An arginine on a helix of holo-[acyl-carrier-protein] synthase marked the site studied here: the starting antibody Fv met it with both an aspartate and aromatic rings. All structures and binding effects described were computed, and none was measured.

Target: MSSIIGIGIDVVAIDRFQESLDRTPGLLLRVFTPQEAQLKLSSLAARFAAKEALAKALNAKAAFNWQEAEVVSEESGKPSFKFTGEMALRLANHNVHLTLSHDAGIASAMVIVEAN

Starting design: VH: QVQLVESGGGVVRPGRSLRLSCAASGFTFSKYDMNWVRQAPGKGLEWVAYIFLTGQLIYYRDSVKGRFTISRDDSKNTLYLQMNSLRTEDTAVYYCARLYYKYHVLEGEILKFDVWGLGTTVTVSS VL: DIVMTQSPLSLSVTPGEPASISCRSSQSLVFFDGNNYLDWYLQKPGHSPQLLIYLASNRASGVPDRFSGSGSGTEYTLKISRVEAEDVGVYYCMQNVQLPYTFGQGTKLEIK

Backbone model:
Amino acid sequence: MSSIIGIGIDVVAIDRFQESLDRTPGLLLRVFTPQEAQLKLSSLAARFAAKEALAKALNAKAAFNWQEAEVVSEESGKPSFKFTGEMALRLANHNVHLTLSHDAGIASAMVIVEAN
Amino acid sequence: QVQLVESGGGVVRPGRSLRLSCAASGFTFSKYDMNWVRQAPGKGLEWVAYIFLTGQLIYYRDSVKGRFTISRDDSKNTLYLQMNSLRTEDTAVYYCARLYYKYHVLEGEILKFDVWGLGTTVTVSS
Amino acid sequence: DIVMTQSPLSLSVTPGEPASISCRSSQSLVFFDGNNYLDWYLQKPGHSPQLLIYLASNRASGVPDRFSGSGSGTEYTLKISRVEAEDVGVYYCMQNVQLPYTFGQGTKLEIK
Repeated sequence: MSSIIGIGIDVVAIDRFQESLDRTPGLLLRVFTPQEAQLKLSSLAARFAAKEALAKALNAKAAFNWQEAEVVSEESGKPSFKFTGEMALRLANHNVHLTLSHDAGIASAMVIVEAN
Repeated sequence: QVQLVESGGGVVRPGRSLRLSCAASGFTFSKYDMNWVRQAPGKGLEWVAYIFLTGQLIYYRDSVKGRFTISRDDSKNTLYLQMNSLRTEDTAVYYCARLYYKYHVLEGEILKFDVWGLGTTVTVSS
Repeated sequence: DIVMTQSPLSLSVTPGEPASISCRSSQSLVFFDGNNYLDWYLQKPGHSPQLLIYLASNRASGVPDRFSGSGSGTEYTLKISRVEAEDVGVYYCMQNVQLPYTFGQGTKLEIK
């Protein structure tokens, strides 16, 4: 029997996210995998929102590893997380659902974490 | 036990070179961005250079671009500053400084120079 | 570059009395997360700088509670509620909202 153990939502203003990338040296490299870092600004903002939403869903304070929670596109075009390292171990018995949207200068993400 | 110790300072004539080293101990060096900050005699603090924890990003103050090179060797826990074409205005005590960085979803970014070295003196005079 | 301006540049204080140091920036130090990216450092005579306050108002580990920081936007203040002999030195504000990081000119605090 599965149960929802967490829900997270996050919204990112894309122009303000650009300002964050410009202001904070290394933010891009800290948050995104090499694969993610190649993406355009709107896609980066959505992935940032996804990782923030996941952190909220897990109520993660100091234990969240951004590099270990890569956002990938499935063959269908649907976004999902690819977990590695400690994040993979932490979520091994969980289903993590992700949806992304961006429009009108806003990127958003919603995450639901279920226990198996 | 966290410590930064600079070395390599000295007295040189304008146009010459010096290489500063900063030995780190008591923490995982490869997990931190590092900086050089200098202080001219009787003057205030001035940021000089930054290097990202992986070495992929490097920034300099305009007055040292093209003359100074910051680098790091994580296998030796050591930060470097290669100073070429030295000028009298480069005379200063040079500090290495560890930049603490943390992003927290609810609290935003924290950046601070939380650990400073002891300093090494560079004097450029004719 | 963001210019940081401190006042006063020198301060002579009777032990046990309060002290206040101002720092003004040429641009807002507020980021869209609402934080004020302004630090205070103390350099005691013959020593390297040490962090006192980060994000305008948070005391660093081991800093006595007689030190407090406040302010927002372009105006910031460091207060020492009761100055002690060990507080002698030069106080610097620094912005870290953007590169290049820039310091104020320093405020020298002396005991009267």

Numbering is sequential along each chain rather than by an antibody scheme, and residues without a VH or VL label belong to the target. The arginine, R30, formed a salt bridge with VH D33. CDR-H2 covered the neighbouring P25, G26 and L29, CDR-H3 reached across to E52, K56 and W66, and VL lay along the helix running from R16 to R23. Each mutant was compared with its parent, the best design up to that point.

VH V105P replaced a CDR-H3 valine that rested against E52, K56 and W66. Predicted affinity was essentially unchanged, and the parent was kept. Proline touched A55 and W66, while VL F31 lost its contact with E19, suggesting an exchange of contacts with no net gain.

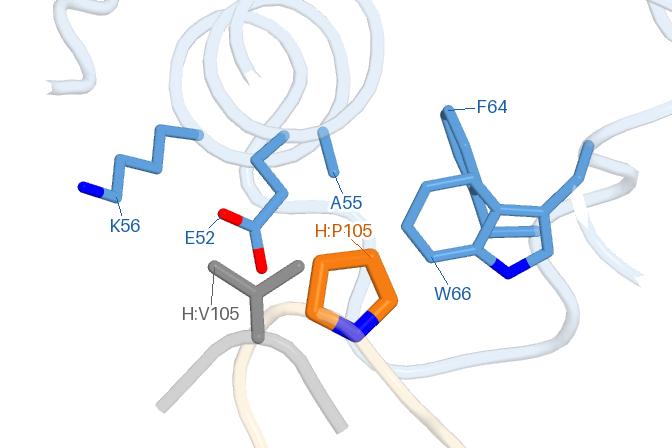
VH V105P beside target E52, A55, K56 and W66, with the old side chain in gray, the new one in orange and target residues in blue. These views use one predicted model apiece and draw its polar contacts as dashes; the text follows the consensus of the predictions, so the two can differ.

VH Y50L put leucine in place of a CDR-H2 tyrosine that lay against P25. This mutant underperformed by a wide margin in silico and was dropped. No reliable pose was obtained, but a flat aromatic ring often pairs well with proline, and a branched leucine may have been unable to reproduce that fit.

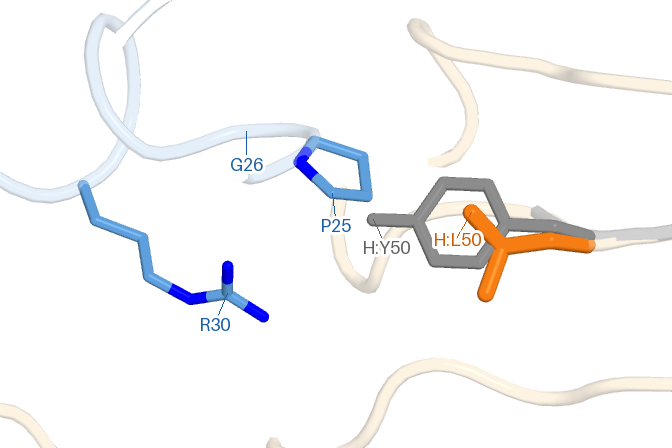
VH Y50L, overlaid on the parent's pose, with target P25, G26 and R30.

VH Y101F removed the hydroxyl from a CDR-H3 ring in contact with T24 and R30. Predicted affinity increased, and the mutant became the parent. Phenylalanine touched the same residues, so the contacts alone did not explain the gain. Possibly the hydroxyl had been partly buried without a good hydrogen-bond partner.

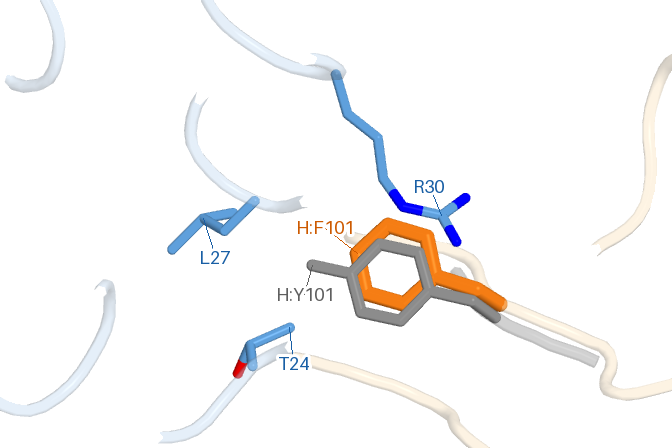
VH Y101F with target T24, L27 and R30.

VH V105P was then made in this parent, where the valine packed against K56. The mutant performed on a par with the parent in silico and was not retained. Proline lay against E52, A55 and W66 instead, a broader footprint that apparently brought no net benefit.

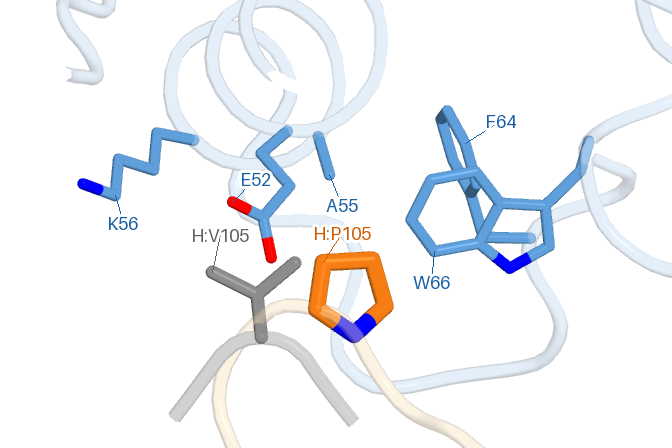
VH V105P with target E52, A55, K56 and W66.

VL F31N introduced a small polar amide in CDR-L1, where phenylalanine had covered E19, S20 and R23. The change was expected to leave affinity about the same, and phenylalanine stayed. Asparagine only grazed R16, S20, R23 and T24. However, VL F32 gained a backbone hydrogen bond to R16 and VL V97 packed against R23, which may have made up for the missing ring.

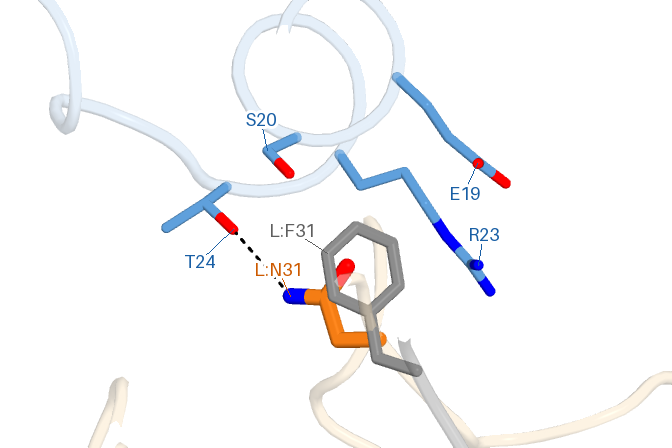
VL F31N with target E19, S20, R23 and T24.

VH F52G removed a CDR-H2 side chain that spanned G26, L29 and R30. Predicted affinity decreased sharply, and the parent stood. The complex could not be modelled with confidence. Glycine probably left this surface uncovered and may also have loosened the loop.

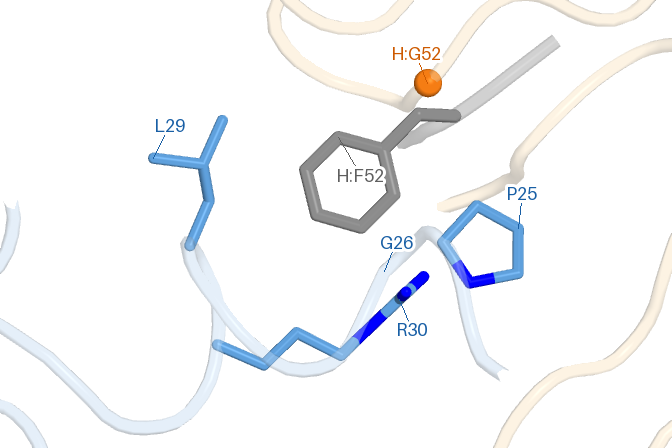
VH F52G with target P25, G26, L29 and R30.

VH F101E exchanged the ring lying against T24 and R30 for a carboxylate. It was expected to reduce affinity greatly and was discarded. Without a trustworthy pose, the cause could only be inferred. Although glutamate can pair with arginine, R30 already had VH D33 as a partner, and a further acid may have paid to shed its water while giving up the ring's packing.

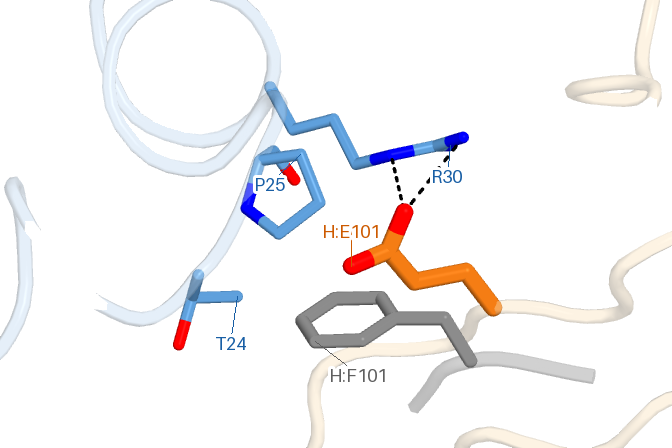
VH F101E with target T24, P25 and R30.

VH F52Y added a hydroxyl to the ring that contacted G26, L29 and R30. The mutant underperformed in silico, so phenylalanine was kept. Its binding geometry was uncertain. Together with the larger loss for glycine, the result suggested that this position needed a ring but had little room, or no partner, for a polar tip.

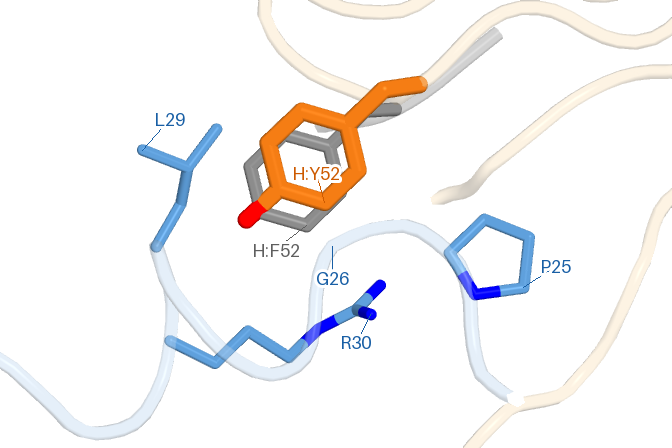
VH F52Y with target P25, G26, L29 and R30.

VH Y103L replaced a CDR-H3 tyrosine that packed against F48 and W66 and hydrogen-bonded to E52. This mutant outperformed the parent in silico and was carried forward. Leucine retained only the W66 contact, so the contacts did not account for the result. A smaller nonpolar side chain may have let the loop settle with less strain.

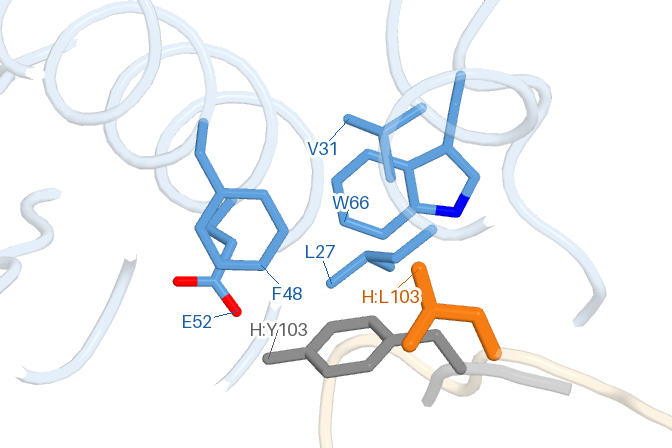
VH Y103L with target V31, F48, E52 and W66.

VH V105P was next made alongside VH L103, in a parent whose valine touched E52, A55 and W66. Predicted affinity increased, and proline was adopted. It kept those contacts and added F64. Nearby, VH L103 gained a backbone hydrogen bond to W66, VH H104 hydrogen-bonded to the backbone of A62, and VH L106 packed against A55. Proline restricts the backbone and may have favoured a loop shape that became useful only once leucine had replaced VH Y103, since the same change had been neutral with tyrosine there.

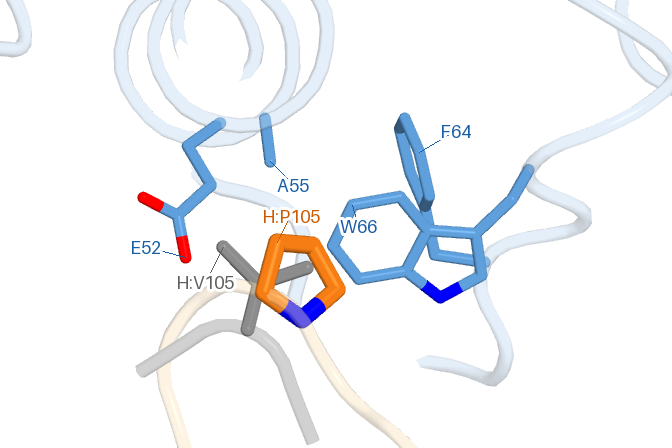
VH V105P with target E52, A55, F64 and W66.

VL Q98Y placed an aromatic ring in CDR-L3, where glutamine had made only glancing contact with R23. The change was expected to enhance affinity and was kept. Tyrosine packed against R23, probably because its broad face suited the arginine's long side chain and flat guanidinium group.

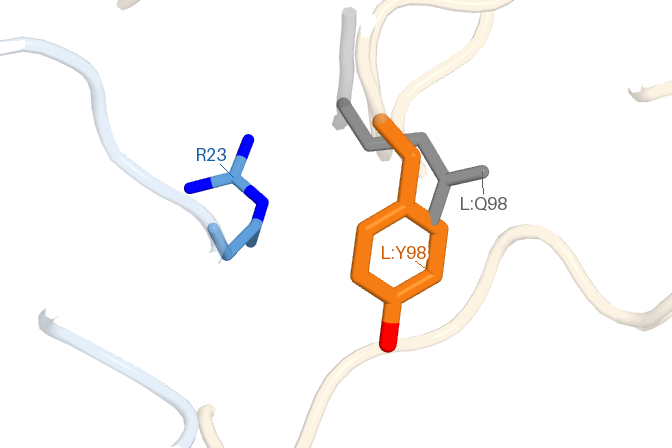
VL Q98Y with target R23.

VH H104L and VH E109P were made together in CDR-H3. The histidine had hydrogen-bonded to the backbone of A62, and the glutamate had formed a salt bridge with R23. The double mutant outperformed its parent in silico and replaced it. VH L104 only brushed K61, A62 and W66, while VH P109 rested on T24. VH P105 traded E52 for K61, and VH L106 left A55 to pack against E52 and form a backbone hydrogen bond with it. A stiffer, reseated loop may have outweighed the lost polar interactions, but neither change could be credited alone.

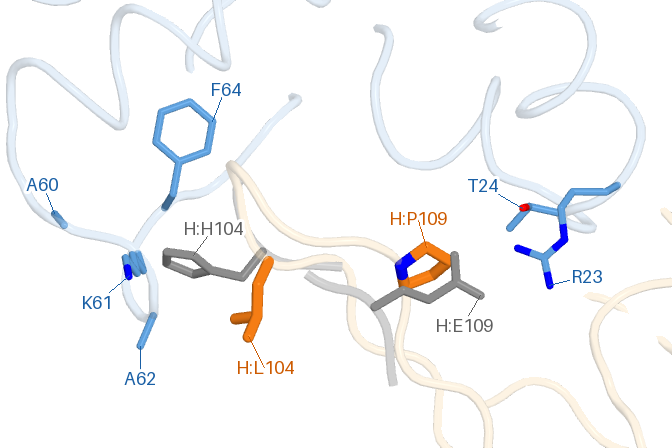
VH H104L and VH E109P with target R23, T24, K61 and A62.

VH P105V and VH L106S were also combined. The proline had touched A55, K61, F64 and W66, and the leucine had packed against E52 and K56 besides making its backbone hydrogen bond to E52. Predicted affinity hardly moved, and the parent was retained. Valine kept the proline's contacts except F64, and serine kept only the hydrogen bond. VH K102 gained a hydrogen bond to the backbone of A62 and VH L104 packed against that residue, perhaps offsetting the losses. The effects of the individual changes were not separated.

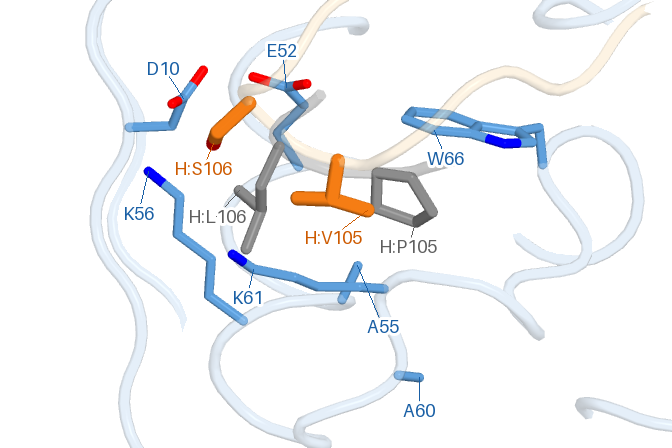
VH P105V and VH L106S with target E52, A55, K56, K61 and W66.

VH P105L put a larger, more flexible residue in place of the proline that met A55, K61, F64 and W66. Predicted affinity decreased, and proline stayed. Leucine still reached A55, F64 and W66, but the backbone hydrogen bonds from VH L103 to W66 and from VH L106 to E52 disappeared. Leucine may have been too bulky, or have constrained the backbone less well than proline or β-branched valine.

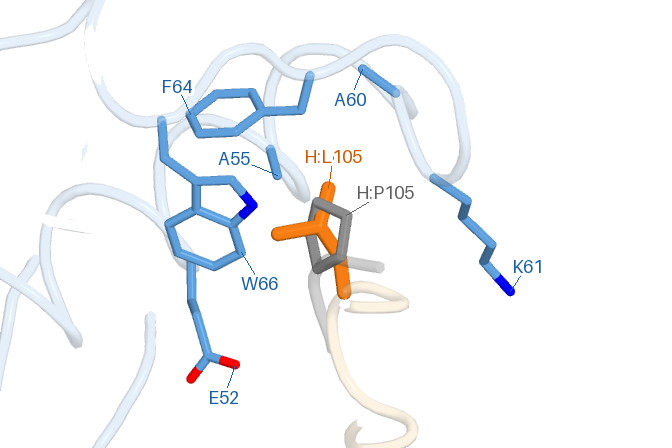
VH P105L with target E52, A55, K61, F64 and W66.

The best design overall carried VH Y101F, Y103L, H104L, V105P and E109P together with VL Q98Y, and it far outperformed the starting design in silico.

Final design: VH: QVQLVESGGGVVRPGRSLRLSCAASGFTFSKYDMNWVRQAPGKGLEWVAYIFLTGQLIYYRDSVKGRFTISRDDSKNTLYLQMNSLRTEDTAVYYCARLYFKLLPLEGPILKFDVWGLGTTVTVSS VL: DIVMTQSPLSLSVTPGEPASISCRSSQSLVFFDGNNYLDWYLQKPGHSPQLLIYLASNRASGVPDRFSGSGSGTEYTLKISRVEAEDVGVYYCMQNVYLPYTFGQGTKLEIK

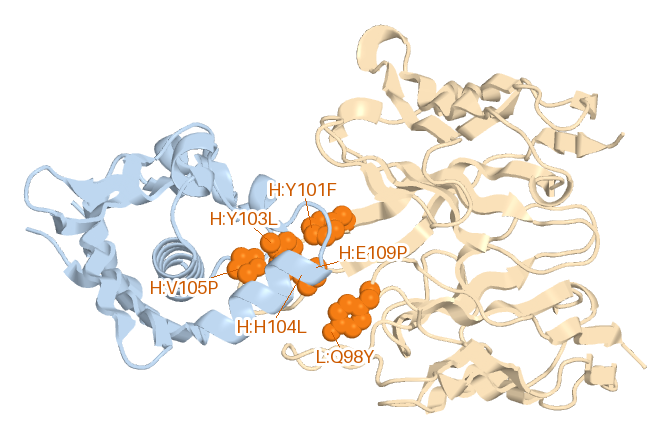
The whole final complex, with the target in pale blue, the binder in pale orange and side chains that differ from the start as orange spheres.

Against this target, the predictions favoured aromatic rings over the stretch from T24 to R30: tyrosine at VH 50 against P25, and phenylalanine rather than tyrosine at VH 52 and VH 101. The VH D33 salt bridge to R30 was present in both the starting and final designs, though it was never varied. At R23 they favoured tyrosine at VL 98, while VL 31 tolerated asparagine. Around E52, A55 and W66, they favoured a CDR-H3 loop able to make backbone hydrogen bonds, with leucine at VH 103, proline at VH 105 in that background, and VH L104 and VH P109 as a pair. The changes to avoid, on these predictions, were loss of the ring at VH 50 or VH 52, a hydroxyl at VH 52, an acid at VH 101 and leucine at VH 105.